Side-chain changes in a minibinder against a DUF1798 protein

The target was a DUF1798 domain-containing protein from Paraliobacillus.

Target sequence: MTVKELTIELKETLNQLKDNYFHQDKPENKRDLTFFTYVKEATGPVFQLVEQWEVHTAEEVKKRTLRIHPQQVVSTRENVELLLMHSYYIDVKENRYMNLYNSVMYVLDIILDDLK

Starting minibinder, 89 residues: GDEELLAELKEHPELFEKVKEYLVEAVEGSPELAEFLKEGGYPVEDPAALRRYFKENPKAAVSAMGKVFPKSPELKALVKAVWRELQKQ

Predicted complex (target, then binder):
Amino acid sequence: MTVKELTIELKETLNQLKDNYFHQDKPENKRDLTFFTYVKEATGPVFQLVEQWEVHTAEEVKKRTLRIHPQQVVSTRENVELLLMHSYYIDVKENRYMNLYNSVMYVLDIILDDLK
Amino acid sequence: GDEELLAELKEHPELFEKVKEYLVEAVEGSPELAEFLKEGGYPVEDPAALRRYFKENPKAAVSAMGKVFPKSPELKALVKAVWRELQKQ
């Protein structure tokens, strides 16, 4: 998949993750074995997606196709991982969640703008 | 990386205790992780046995975390998130 395709898919996935965060019970003391298996199955595809996204995006930054800094690629991957954990395991206040979400979307939107 | 995360576990008992329980839960929920640790000599027949082993052998618990983190991005990300929340204190 291209960086453009991966970025679009990541945006769609994160938007759905955000909707789940607002519409599901907040995770608190979630230590049920069935719940951990559910979260691993739910998050596994997203971990694979963001890893592929990071590899391809880092290559395009190295080639100077994209205007973002290499550290923004790394921090975006880390922020996606935090969004995953805060959606399932560690609840945070909504403004903290949205700050992470918006920070990720900002980088993804710059990438898509560069690839028009 | 992983080495820094393991060092923080050793220095922060509250983090260490949370991660031990998450590790037990991950092993129960993943036959692959259970088989991996069983081959390493860990008592994975039930959660109580694993918890007791980790309580009696804290260094073995740290070693298990270091072995499991590369195999479970979910557990590693969870530990990082817990660490960041504790840092806000």

All structures, and every verdict on whether a change helped binding, hurt it or left it alone, came from computation rather than measurement.

1. The first candidate, P73->D in the binder's sixth helix, ranked worse than the starting design, which remained the template. A rigid proline gave way to a small acidic side chain, but neither version could be placed on the target with confidence, so no contact explained the result.

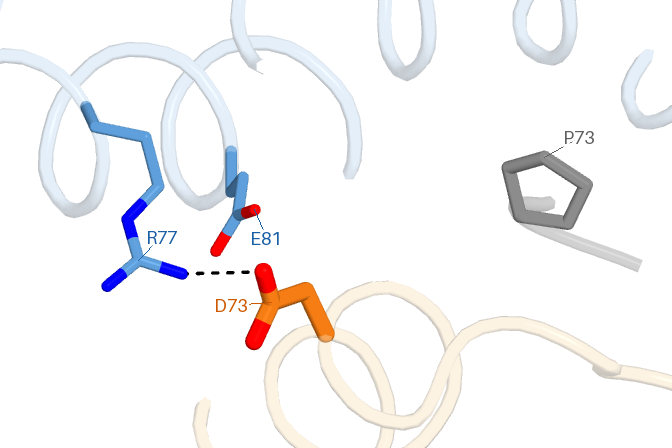
P73->D near target R77 and E81, with the old binder laid onto the new pose, the old side chain in gray, the new one in orange and target residues in blue. Each close-up shows one of several predicted models, with close polar atoms joined by dashes; the text goes by what most predictions agree on, which may be fewer bonds.

2. Further along that helix, E85->M gave a predicted loss. It exchanged a negative charge for a flexible, nonpolar side chain, and the binder's position was uncertain both before and after.

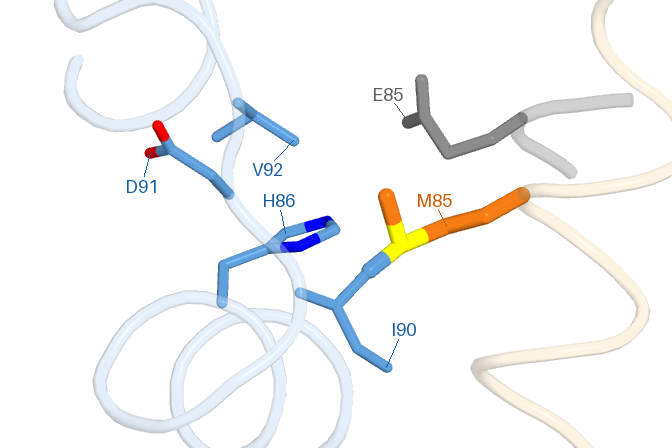
E85->M beside target H86, I90, D91 and V92.

3. The next candidate, G29->F/A81->Y, was expected to be a weaker binder. It put aromatic rings in place of very small residues in helices 2 and 6. With no reliable model of the complex, and both changes made together, neither ring could be singled out.

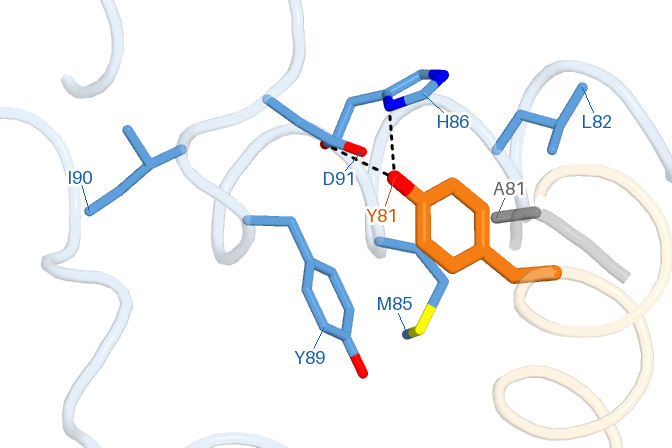
A81->Y among target L82, M85, H86, Y89 and I90.

4. E28->V, in helix 2, ranked about level with the template. The glutamate had no dependable placement, and the valine formed no consistent contact with the target, which fitted a neutral result. The change was not kept.

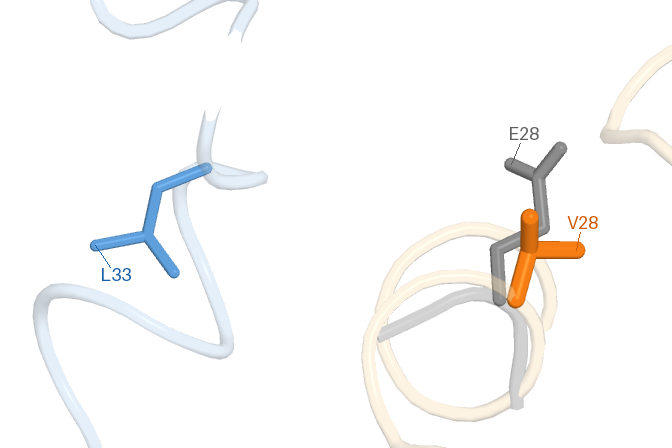
E28->V with target L33.

5. Back in helix 6, R84->D was expected to reduce affinity. This reversed a charge and shortened the side chain considerably, but the docking stayed too uncertain to show whether either mattered.

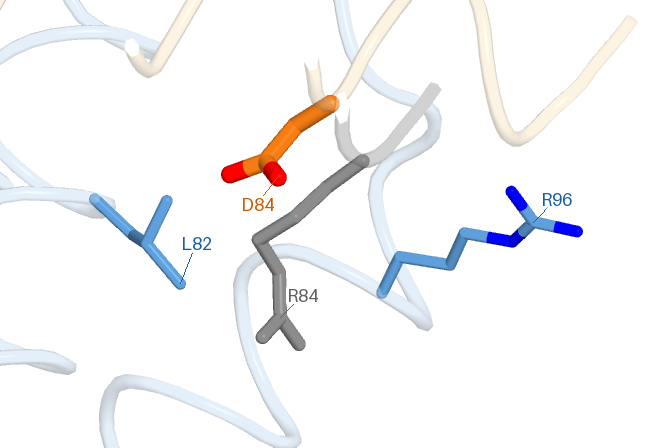
R84->D near target L82 and R96.

6. L78->V ranked worse as well. Valine kept this helix 6 position nonpolar, although it is shorter than leucine and less comfortable in a helix. Either property might have contributed, but there were no trustworthy contacts to check against.

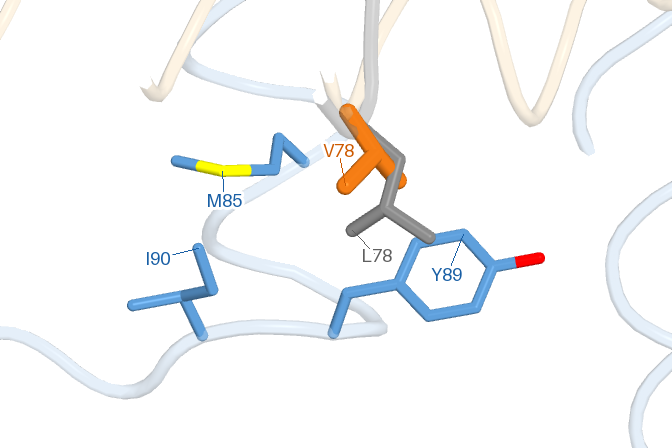
L78->V beside target M85, Y89 and I90.

7. The paired change A81->I/V82->M produced a predicted loss. Two neighbors in helix 6 became larger and stayed hydrophobic, yet the extra nonpolar surface did not settle the binder into a definite position.

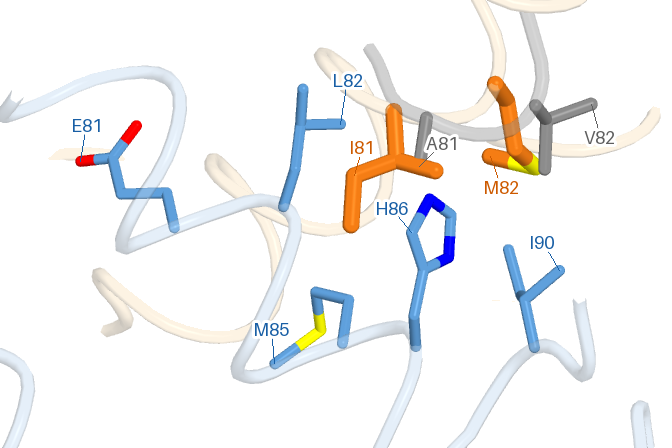
A81->I/V82->M with target E81, L82, M85, H86 and I90.

8. With P73->Y, the candidate again ranked below the template. A small acid and a large aromatic had now both fared worse than proline. That hinted at a role for proline's constrained backbone, though the complex was still too poorly defined to say.

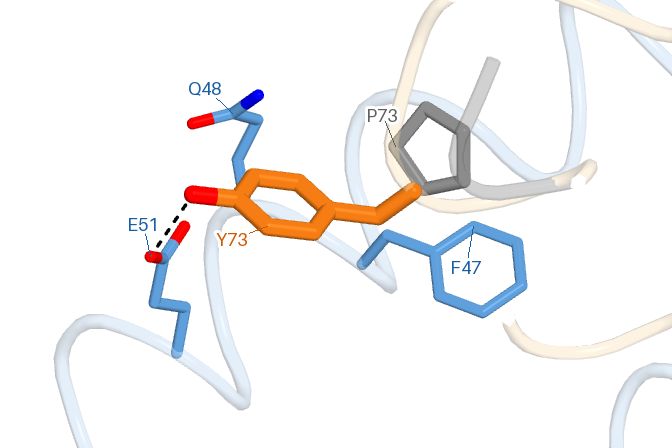
P73->Y near target F47, Q48 and E51.

9. E25->L, in helix 2, brought a large predicted gain. Where the glutamate version had no reliable placement, the leucine nestled against target R31, D32, L33 and F36. The likely reason was that the target's L33 and F36, along with the aliphatic stem of its R31, offered a greasy patch. Leucine can cover such a patch without the cost of stripping water from a carboxylate. This candidate became the template.

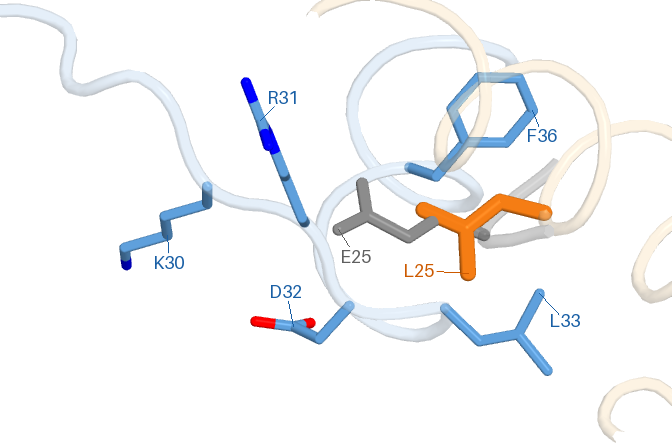
E25->L among target K30, R31, D32, L33 and F36.

10. On that template, L78->W was expected to weaken binding. The leucine had rested against target M85, Y89 and I90, and the tryptophan kept M85 and Y89 but lost I90. Elsewhere, binder S30 gained a hydrogen bond to target K40, which evidently did not compensate. The broad, rigid indole probably fitted this surface less well, and leucine stayed.

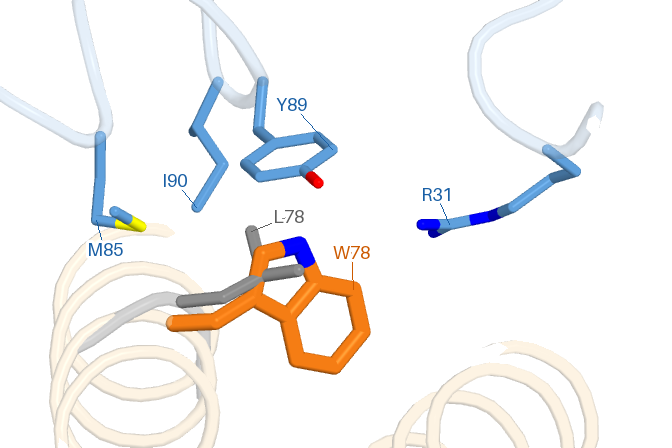
L78->W with target R31, M85, Y89 and I90.

11. L25->E/L78->E ranked far worse. In the template, binder L25 covered the patch around target L33 and F36, while binder L78 lay on target M85, Y89 and I90. With acids at both positions, the binder no longer docked convincingly. Undoing the change from candidate 9 could have been enough for that, so the separate cost of L78->E remained unknown.

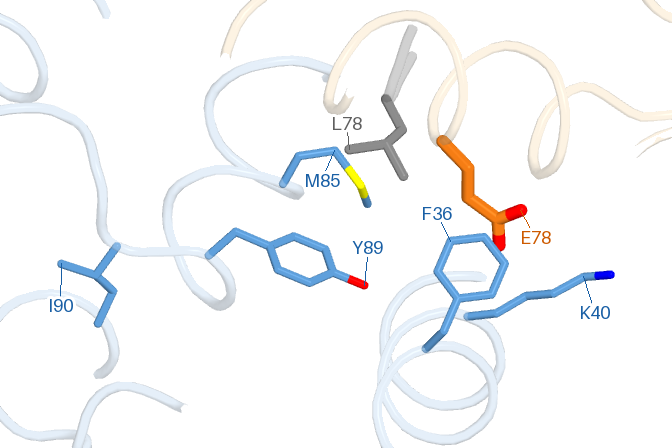
L78->E near target F36, K40, M85, Y89 and I90.

12. K18->E, in helix 2, was expected to enhance affinity. The lysine had made a backbone hydrogen bond to target R31, but it also held a positive charge close to that arginine. Glutamate preserved the hydrogen bond and added a salt bridge to the same residue. Turning repulsion into attraction plausibly accounted for the result, and E18 joined L25 in the template.

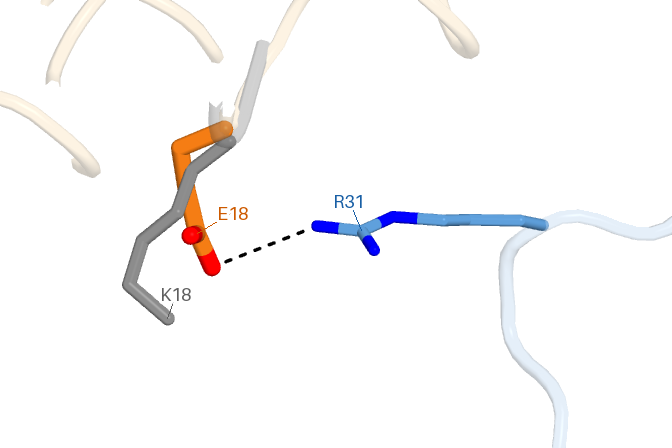
K18->E beside target R31.

13. The candidate E28->Q/E74->F ranked far better. Binder residue 28 leaned on target L33 whether it was glutamate or glutamine. In helix 6, E74 had touched target K40 and F47, and the phenylalanine kept both while reaching F36, V39, M85 and Y89 as well. Around it, binder L78 picked up target F36, binder A81 met target I90, and binder R84 formed a hydrogen bond to target H86. Helix 2 gave up a little: E18 lost its backbone hydrogen bond to target R31, Y22 lost contact with that arginine, and L25 left target D32. A ring filling a largely aromatic pocket seemed the likeliest explanation, although neither change was tested alone. Both went into the template.

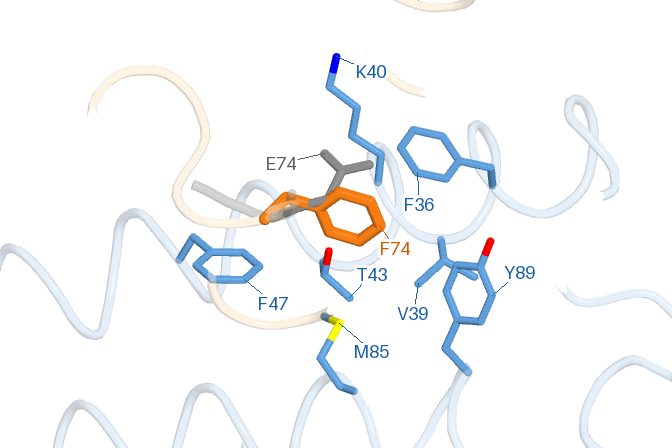
E74->F among target F36, V39, K40, T43, F47, M85 and Y89.

14. Y22->W, in helix 2, came out as a predicted loss. The tyrosine had lain against target K30, F36 and Y89. Tryptophan held on to K30 and F36 and added a hydrogen bond to the K30 backbone, but no longer reached Y89. Binder A77 also gained contact with target M85. The aromatic contact with target Y89 may have been worth more than these additions, and tyrosine was retained.

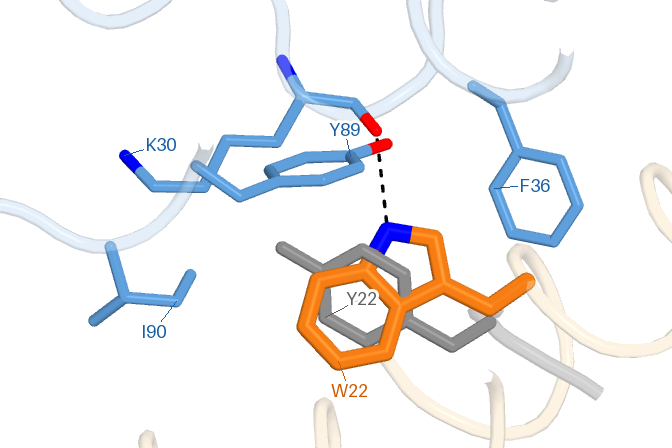
Y22->W with target K30, F36, Y89 and I90.

15. A26->M/A81->D was expected to be a much weaker binder. In helix 2, the methionine kept alanine's contact with target F36 and extended to K40. In helix 6, the aspartate still lay against target M85 and I90, now also touching L82 and hydrogen bonding to H86. Meanwhile, binder F74 lost target Y89, binder V82 lost target I90, and binder R84 lost its own hydrogen bond to target H86. A charge among nonpolar side chains was probably costly, but this candidate alone could not divide the blame.

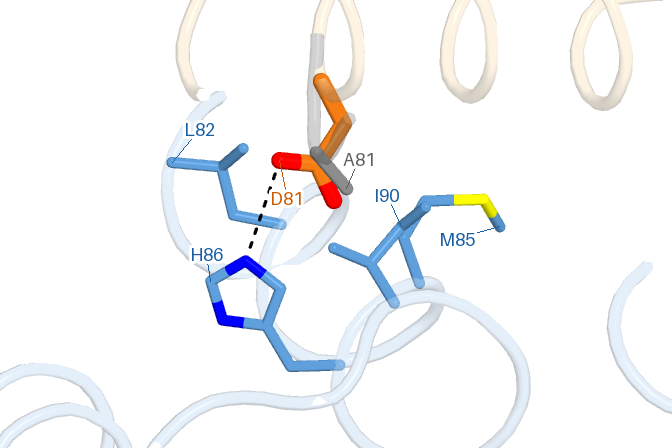
A81->D beside target L82, M85, H86 and I90.

16. F74->N/R84->T led to a large predicted loss. The asparagine made a hydrogen bond to target T43, but of the pocket that had surrounded the ring it retained only F47. The threonine merely grazed target L82 and R96, whereas the arginine had rested on L82 and hydrogen bonded to H86, despite the like charge of R96 nearby. Binder L25 traded target L33 for D32, and binder A77 gained target M85, while binder L78 and A81 lost target F36 and I90, respectively. Emptying the pocket was a plausible cause, though its effect could not be separated from that of removing the arginine.

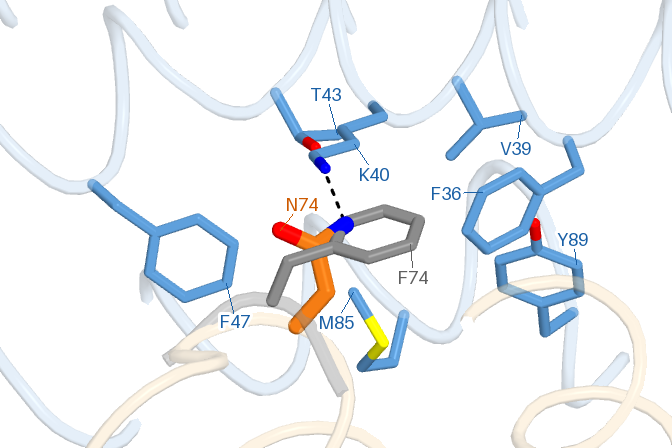
F74->N among target F36, V39, K40, T43, F47, M85 and Y89.

17. Taken alone, A26->M ranked worse than the template. Methionine again added target K40 to the existing F36 contact, and binder R84 gained target L100. However, binder F74 lost target Y89 and binder L78 lost target F36, suggesting that the longer side chain crowded the center of the interface. The drop was smaller than for candidate 15, which implied that A81->D had done additional harm there.

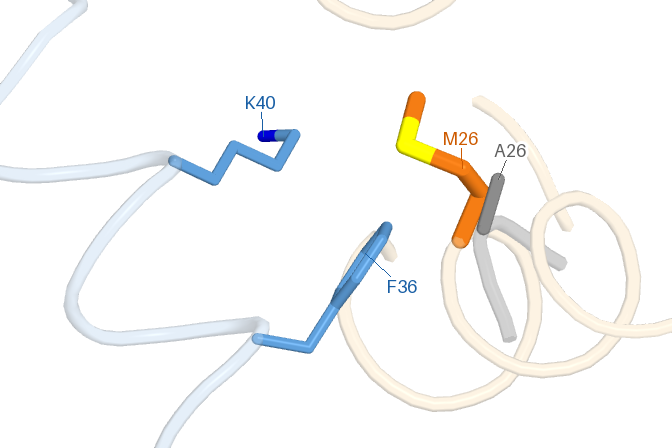
A26->M near target F36 and K40.

18. L25->E/L78->W was expected to reduce affinity sharply. Binder L25 had covered target R31, L33 and F36, and binder L78 had spanned target F36, M85, Y89 and I90. After the changes, no dependable arrangement of the complex remained, even with F74 present. This agreed with the earlier preference for leucine at each position, without showing how much each change cost here.

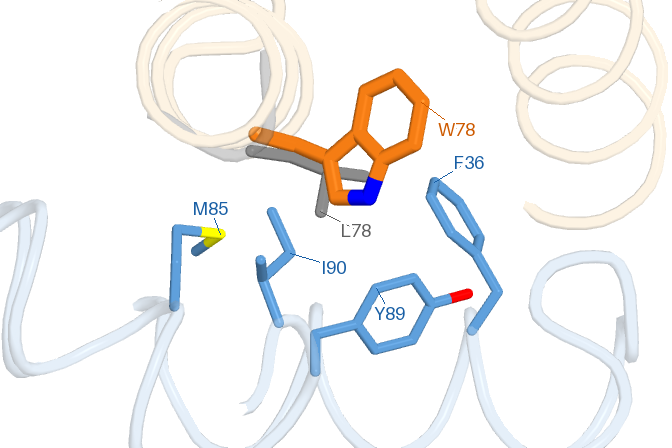
L78->W with target F36, M85, Y89 and I90.

19. S30->N, in a binder loop, left the ranking essentially unchanged. Serine and asparagine each only brushed target K40, so exchanging one small polar residue for another at the rim presumably mattered little. The template kept its serine.

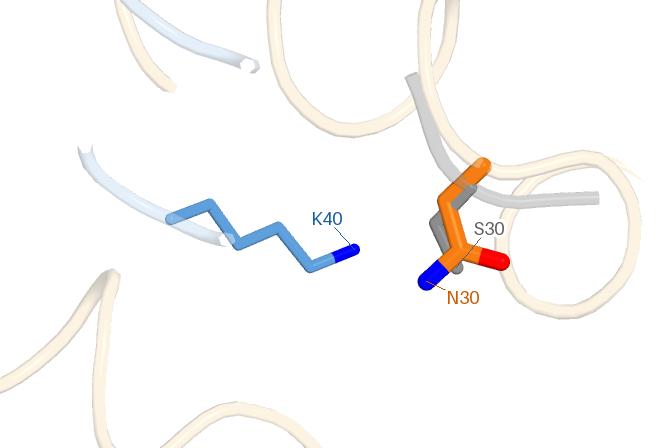
S30->N beside target K40.

The best design overall was candidate 13, which carried K18->E/E25->L/E28->Q/E74->F relative to the start. It ranked far better than the starting design, and its interface was predicted with confidence.

Final sequence: GDEELLAELKEHPELFEEVKEYLVLAVQGSPELAEFLKEGGYPVEDPAALRRYFKENPKAAVSAMGKVFPKSPFLKALVKAVWRELQKQ

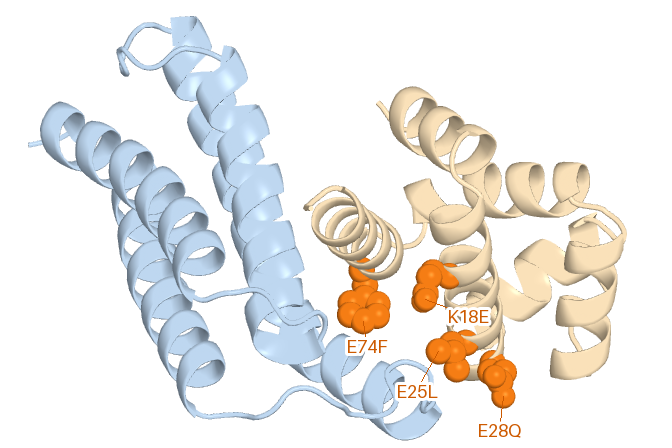
The whole final complex, with the target in pale blue, the binder in pale orange and the side chains that differ from the start as orange spheres.

So what did this target want from a binder? The predictions favored nonpolar side chains of the appropriate size, presented by helices 2 and 6 to the surface formed by target L33, F36, F47, M85, Y89 and I90. The clearest case was leucine at binder position 25. Phenylalanine at 74 occupied the central pocket, although it was only ever changed alongside another residue. Leucine at 78 was preferred to valine or tryptophan, tyrosine at 22 to tryptophan, and small alanines suited 26 and 81. Binder P73, A77 and V82 completed the nonpolar face.

Around the edge, the predictions favored complementary polar residues. Glutamate at binder position 18 ranked above lysine near target R31, though it was not among the main contacts in the final model. In that model, binder K80 and E85 formed salt bridges with target E78 and R96, respectively, and binder R84 hydrogen bonded to target H86. Binder positions 28 and 30 seemed tolerant in the few changes tried.

The predictions argued against acids at binder positions 25 and 81, extra bulk at 22, 26 and 78, and probably polar side chains at 74. A new hydrogen bond repeatedly failed to rescue a candidate that had lost nonpolar packing, so the models favored preserving that packing first and matching charges around it.